Q: The target is an ANTAR domain-containing protein from Nonomuraea.

Target sequence: MTRLPAGSENLTMYCVLIVVDTPGRRVSGARLRAALTDSAAGNDRTEHIFMDVRDGLLALVLYLRAADLDVARLKAEQLCRRAMAVATPPDALWMIRSTTVL

Starting minibinder: SKEEEEKLFKKSAKLFKKIKKKIDKGEKVSEEEEVIFIALGNMFKSAEQFPGEEKLASFVFKN

Predicted structure:
């Protein structure tokens, strides 16, 4: 057999929109971008990252590859949570408000 | 592939234009819609820097 089954070549690109509540805080966009880039290295490759950060709220636009839509949603949320944990103090309050796969 | 990216950019542009129409009509736009709108705007502004993506960014901002 000269080709592997679906697990090695069966990834589709998805665009995932995530909105995060950050009550009482304006998250540093530079820190968040760096954290997302570092978290995406290797196994969780993210093709593109875009954002808008405000007092109390932010949005991410993430382009990433996954086997299907449900996996894309989970990967995007996991990446977001890891990056937020790095970009904010341990006692920061934040929560994903919504996740939309386009 | 490039076709995948163009398809996703077009979906993103459709959402961006939908929110823009609400703003232009003076309809209420949620905080969530506003922050998404600006994030997508930043994406399209950044796409103007890449060869082959200039057309999509111009299309979004022109309309």
């Amino acid at each position: 057999m000269t080709r592997l089954p679906a697990g090695s070549e069966n990834l589709t690109m998805y665009c995932v929109l995530i909105v995060v509540d950050t009550p009482g805080r304006r998250v540093s966009g530079a820190r968040l971008r760096a954290a997302l880039t570092d978290s995406a290295a290797g196994n969780d490759r993210t093709e593109h990252i875009f954002m808008d950060v405000r007092d109390g709220l932010l949005a991410l636009v993430l382009y990433l590859r996954a086997a299907d839509l449900d996996v894309a949603r989970l990967k995007a949320e996991q990446l977001c949570r890891r990056a937020m944990a790095v970009a904010t103090p341990p006692d920061a309050l934040w929560m994903i408000r919504s996740t939309t796969v386009l | 592939s490039k076709e995948e990216e163009e398809k996703l950019f077009k979906k993103s542009a459709k959402l961006f234009k939908k929110i823009k129409k609400k703003i232009d009509k003076g309809e209420k736009v949620s905080e969530e819609e506003e922050v998404i709108f600006i994030a997508l705007g930043n994406m399209f502004k950044s796409a103007e820097q890449f060869p082959g993506e200039e057309k999509l960014a111009s299309f979004v901002f022109k309309n």

A: None of these binders has been made or tested; all structures and binding effects are computed.

Q: Does the binder edit I38N leave binding unchanged?

A: No, predicted binding goes up, and I38N is carried forward. Ile38, on the binder's second helix, rests against target Asp52. Asn38 keeps that contact and adds a hydrogen bond to it. An amide is probably a better neighbour for the charged aspartate than a hydrocarbon side chain.

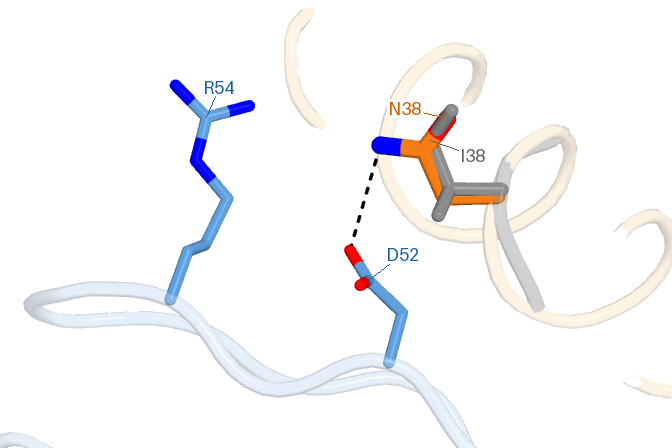
I38N beside target Asp52 and Arg54, with the old side chain in gray, the new one in orange and target residues in blue. These views use one predicted model apiece and draw its polar contacts as dashes; a bond that most other predictions lack is treated as absent in the text.

Q: In which direction does M43Q shift affinity?

A: Upward; affinity is predicted to rise, so M43Q joins I38N. Met43, also on the second helix, lies against target Phe50 and Tyr63. Gln43 still meets the phenylalanine and now hydrogen-bonds to the tyrosine. The likely advantage is that glutamine offers a similar reach with a polar tip suited to a hydroxyl group.

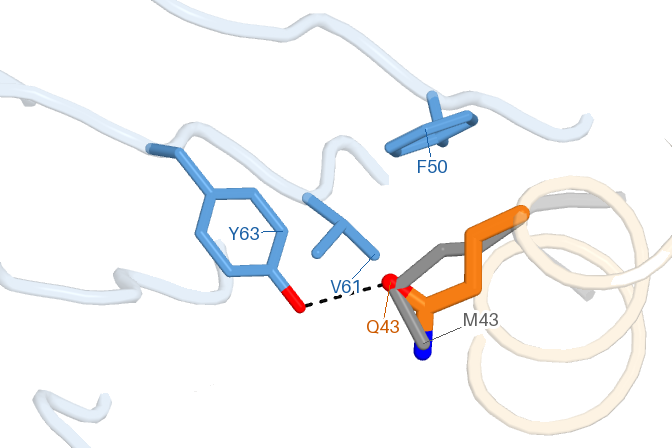
M43Q with target Phe50, Val61 and Tyr63.

Q: True or false: relative to the best design so far, E48D/E53M would favor binding.

A: False; modelled binding is about the same, and neither edit is kept. Both positions lie in a binder loop and make no lasting contact with the target, before or after. Binder Glu5 gains a hydrogen bond to target His48, without evident benefit.

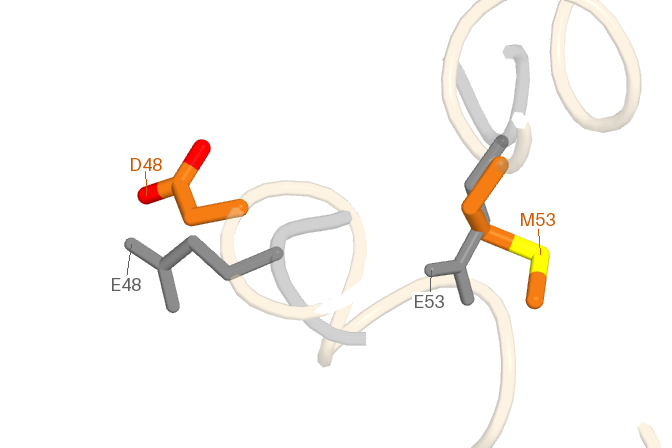
The binder edits E48D and E53M.

Q: Is the A39I/Q43I variant expected to keep, gain or lose binding?

A: It is expected to lose a great deal, and is set aside. On the second helix, Ala39 sits against target Met51 and Ala59; the bulkier Ile39 also reaches target Phe50, Leu60 and Val61. Ile43 touches target Phe50 and Val61 but cannot hydrogen-bond to Tyr63. Elsewhere, binder Glu4 loses its hold on target Met13, and binder Ser12 its hydrogen bond to Tyr63. Crowding at 39, the missing amide at 43, or both could be responsible.

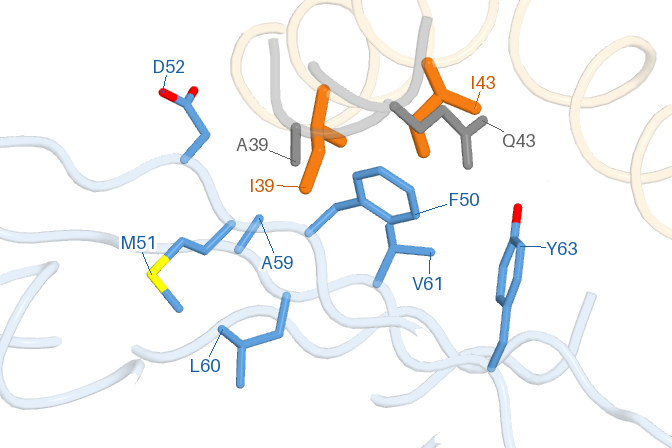
A39I/Q43I among target Phe50, Met51, Ala59, Leu60, Val61 and Tyr63.

Q: Does K62D leave binding unchanged?

A: Yes, essentially unchanged in the prediction, so Lys62 stays. The edit reverses a charge on the binder's third helix, where neither side chain steadily engages the target.

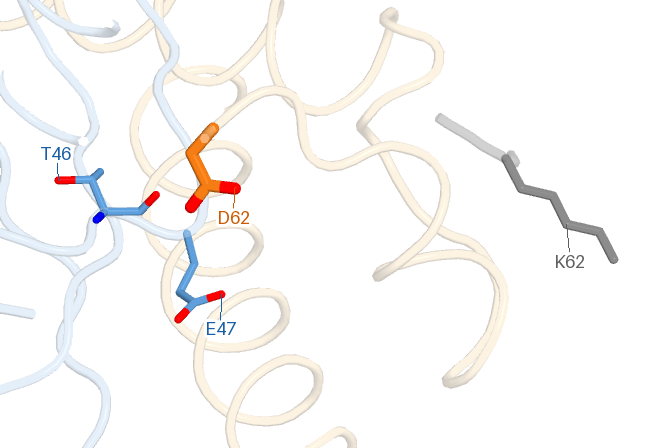
K62D with target Thr46 and Glu47, the old binder laid onto the new pose.

Q: Predict the direction in which K17L/E53M shifts affinity.

A: Neither direction; computed affinity is about level, and the pair is not adopted. Position 17 on the first helix and loop position 53 have no persistent target partner in either form. Binder Glu5 and Phe9 pick up contacts with target His48, including a hydrogen bond from Glu5, apparently to little effect.

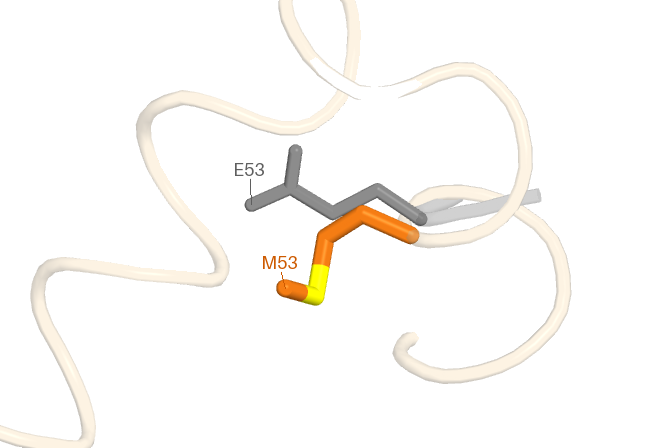
The binder's E53M edit in close-up.

Q: True or false: E48D/K62D would favor binding over the best design so far.

A: False; predicted binding is largely unaffected, and both edits are left behind. Neither the loop position nor the third-helix position holds onto the target, before or after. The hydrogen bond between binder Glu5 and target His48 again appears without an accompanying gain.

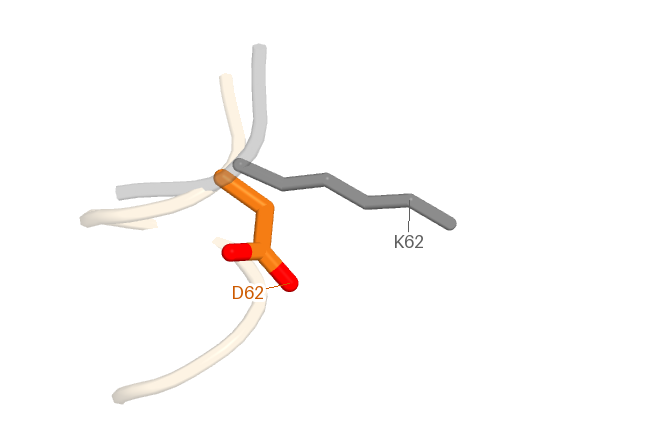
The binder's K62D edit in close-up.

Q: Should E53M alone keep, gain or lose binding?

A: It is expected to keep it, and Glu53 remains. Neither glutamate nor methionine at this loop position settles against the target. Other contacts shift with no clear net effect: binder Glu5 hydrogen-bonds to target His48, binder Val35 meets target Val19, and binder Glu4 stops resting against target Met13.

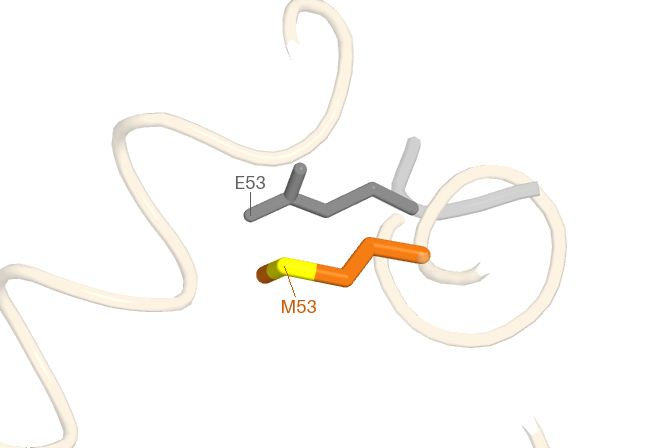
Old and new side chains for E53M.

Q: Does E4P/N42E leave binding unchanged?

A: No, predicted binding goes down, and the pair is dropped. Glu4, on the first helix, lies against target Met13, hydrogen-bonds to its backbone and forms a salt bridge with target Arg65. Pro4 does none of this. On the second helix, Asn42 hydrogen-bonds to the backbone of target Met51, whereas Glu42 only leans on target Phe50. Proline has no charge to offer, and glutamate lacks the amide's hydrogen-bond donor, so either edit could explain the decline.

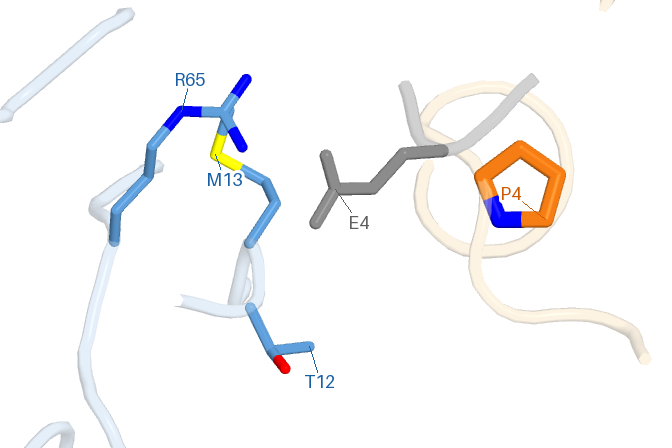
E4P beside target Thr12, Met13 and Arg65.

Q: Which way does E4Q/E5W move affinity?

A: Downward; affinity is predicted to drop, so neither first-helix edit is kept. Gln4 replaces the salt bridge to target Arg65 with a hydrogen bond and loses the contacts with target Met13. Glu5 touches Met13, while Trp5 also spreads over target Glu47, His48 and Tyr63. Binder Ser12 loses its hydrogen bond to Tyr63. The lost charge may matter, or the large ring may fit poorly; this trial cannot separate them.

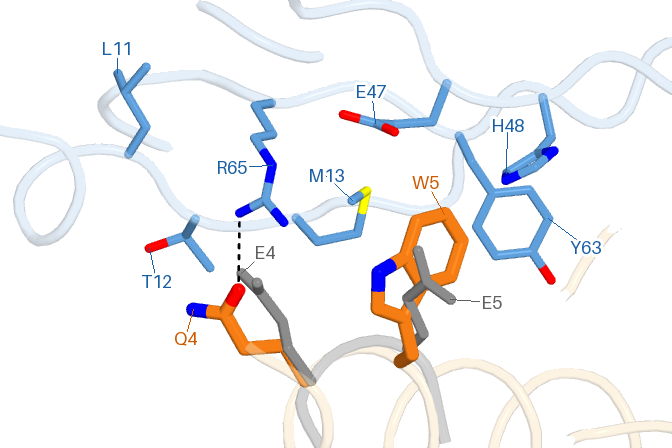
E4Q/E5W with target Met13, Glu47, His48, Tyr63 and Arg65.

Q: True or false: relative to the best design so far, K17L/F61L would favor binding.

A: True, by prediction, and both edits are carried forward with I38N and M43Q. Neither position 17 on the first helix nor 61 on the third has a stable target contact, before or after, so direct contacts do not explain the gain. Elsewhere, binder Glu5 and Gln49 gain hydrogen bonds to target His48, while binder Ser12 loses its bond to target Tyr63. The helices may settle differently. The earlier neutral trial containing K17L hints that F61L matters, but no variant isolates it.

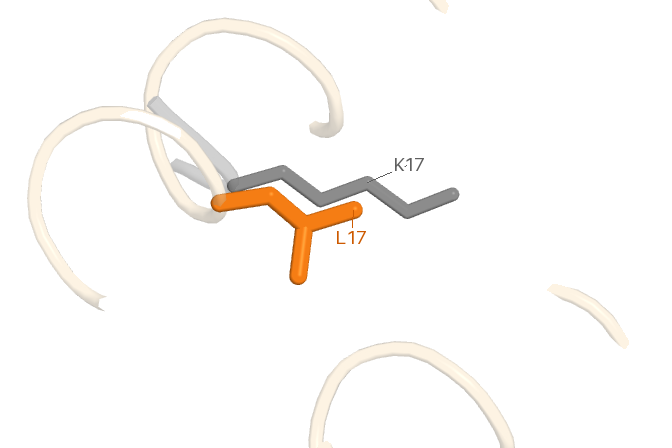
The binder's K17L edit in close-up.

Q: Is L8E/V35E expected to keep, gain or lose binding?

A: It is expected to lose heavily, and is discarded. Leu8 on the first helix nestles against target Met13, Tyr14, Cys15 and Tyr63. Val35 on the second lies against target Arg54, Leu57, Leu58 and Ala59. Neither glutamate maintains a target contact, and the binder adopts a different pose. Burying charges on these largely nonpolar patches is probably too costly, though each edit's share is unknown.

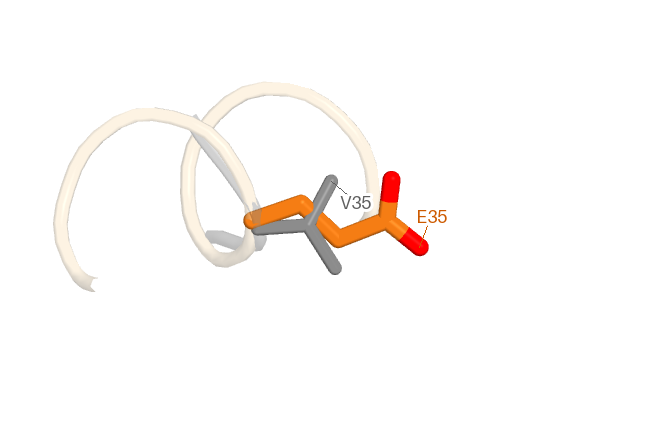
V35E, with the old binder superimposed on the new pose.

Q: Does E32R/Q43K leave binding unchanged?

A: No, modelled binding falls sharply, and these second-helix edits are rejected. Arg32, like Glu32, touches target Val19 and hydrogen-bonds to target Ser98. Lys43 stays against target Phe50 and Tyr63 but lacks glutamine's hydrogen bond to the tyrosine. Binder Glu4 and Glu5 also lose contact with target Met13. The result fits a preference for a neutral amide at 43, but the charge reversal at 32, near target Arg97, could also contribute.

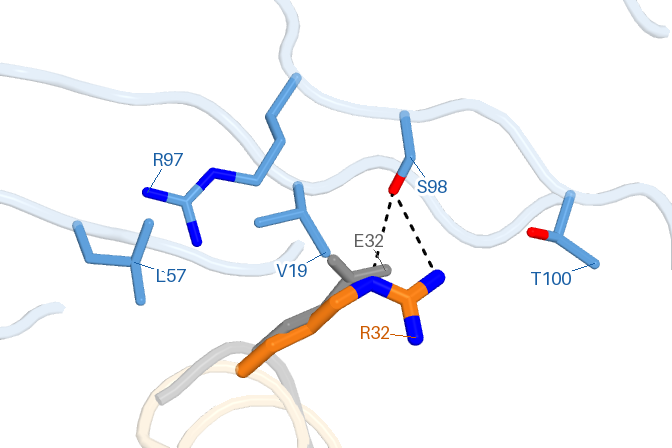
E32R with target Val19, Leu57, Arg97, Ser98 and Thr100.

Q: Predict the direction in which S46N/K55E shifts affinity.

A: Neither direction; predicted affinity holds roughly steady, and the best design so far stands. Binder loop residue 46 only grazes target Phe50, as serine or asparagine. Position 55, on the third helix, finds no regular target partner with either charge.

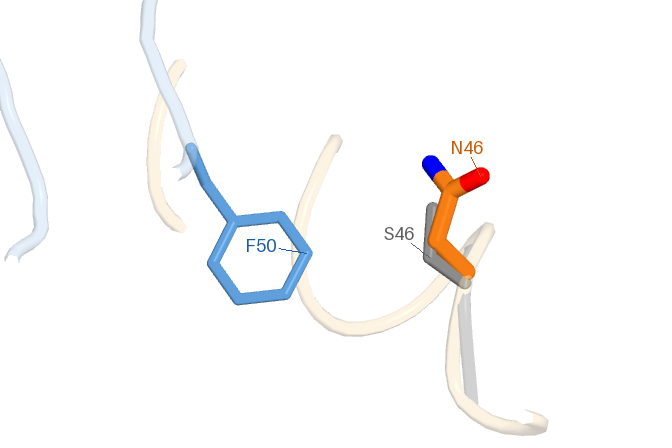
S46N beside target Phe50.

Q: True or false: S46N/S58K would favor binding over the best design so far.

A: False; computed binding stays much the same, and the edits are not retained. Asn46 again just brushes target Phe50, and third-helix position 58 has no lasting target contact as serine or lysine. Binder Glu34 comes to rest against target Arg54, with no apparent benefit.

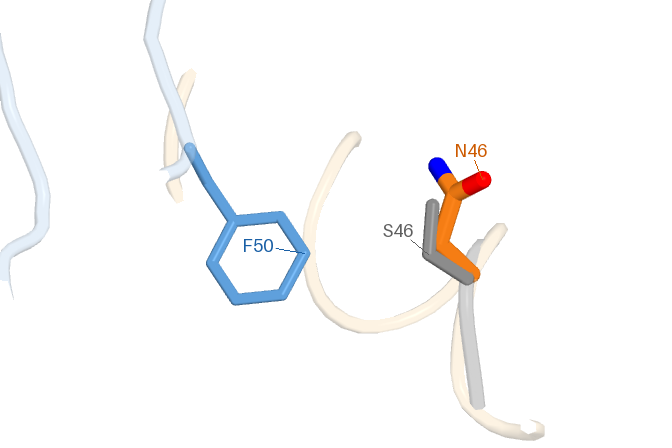
The S46N edit and target Phe50.

Q: Would S46N alone keep, gain or lose binding?

A: It is predicted to keep it, so Ser46 stays. Both small polar side chains merely skim target Phe50, which probably leaves little to choose between them.

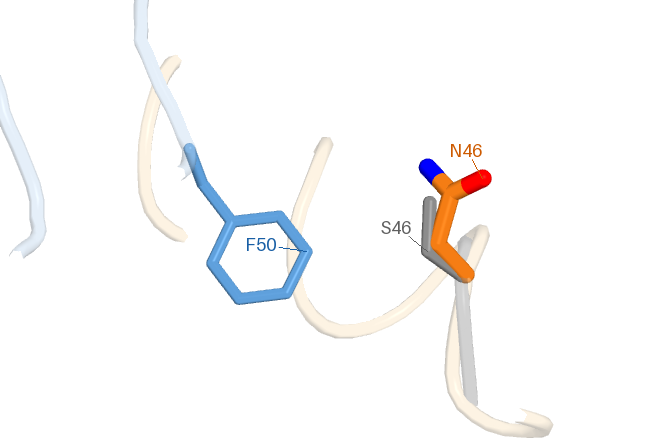
Old and new side chains for S46N near target Phe50.

Q: Which design is best overall?

A: The one carrying K17L/I38N/M43Q/F61L. It is predicted to bind far better than the start, and its interface is modelled with confidence.

Final sequence: SKEEEEKLFKKSAKLFLKIKKKIDKGEKVSEEEEVIFNALGNQFKSAEQFPGEEKLASFVLKN

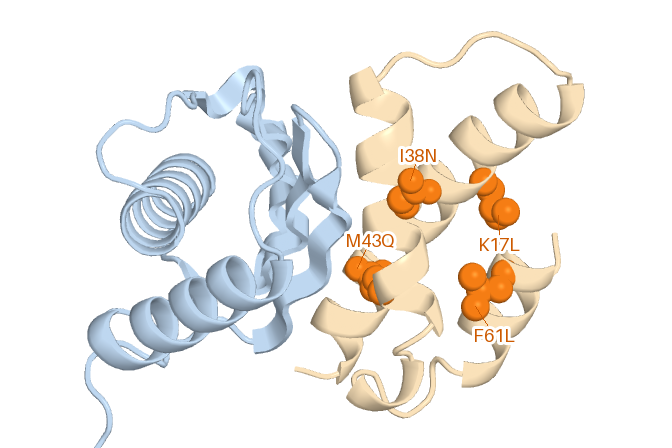
The final complex, with the target in pale blue, the binder in pale orange and the side chains that differ from the start as orange spheres.

Q: What does this target want from a binder?

A: The predictions favor helices that lay nonpolar side chains across the target's strands. Binder Leu8 covers the patch around target Met13 and Tyr63, and Val35 the one around target Leu57 and Ala59. Binder Ile36, the small Ala39 and Leu40 meet target Val19, Met51 and Val61, respectively.

Alongside these, they favor neutral amides: binder Asn38 for target Asp52, Gln43 for target Tyr63, and Asn42 for the backbone of target Met51. Single edits support the choices at 38 and 43. Acidic side chains take polar partners, with binder Glu4 pairing with target Arg65, Glu34 with target Arg54 and Glu32 with target Ser98. The binder's loop residues Gln49 and Phe50 add contacts around target His48 and the target's own Phe50.

The predictions disfavor charge at binder positions 8 and 35, isoleucine at 39 and 43, positive charge at 32 and 43, and replacing Glu4 together with Glu5 or Asn42. Each warning rests on paired edits, and touching more of the target is no guarantee of a gain. Edits away from the interface mostly leave predicted binding alone, with K17L/F61L the exception.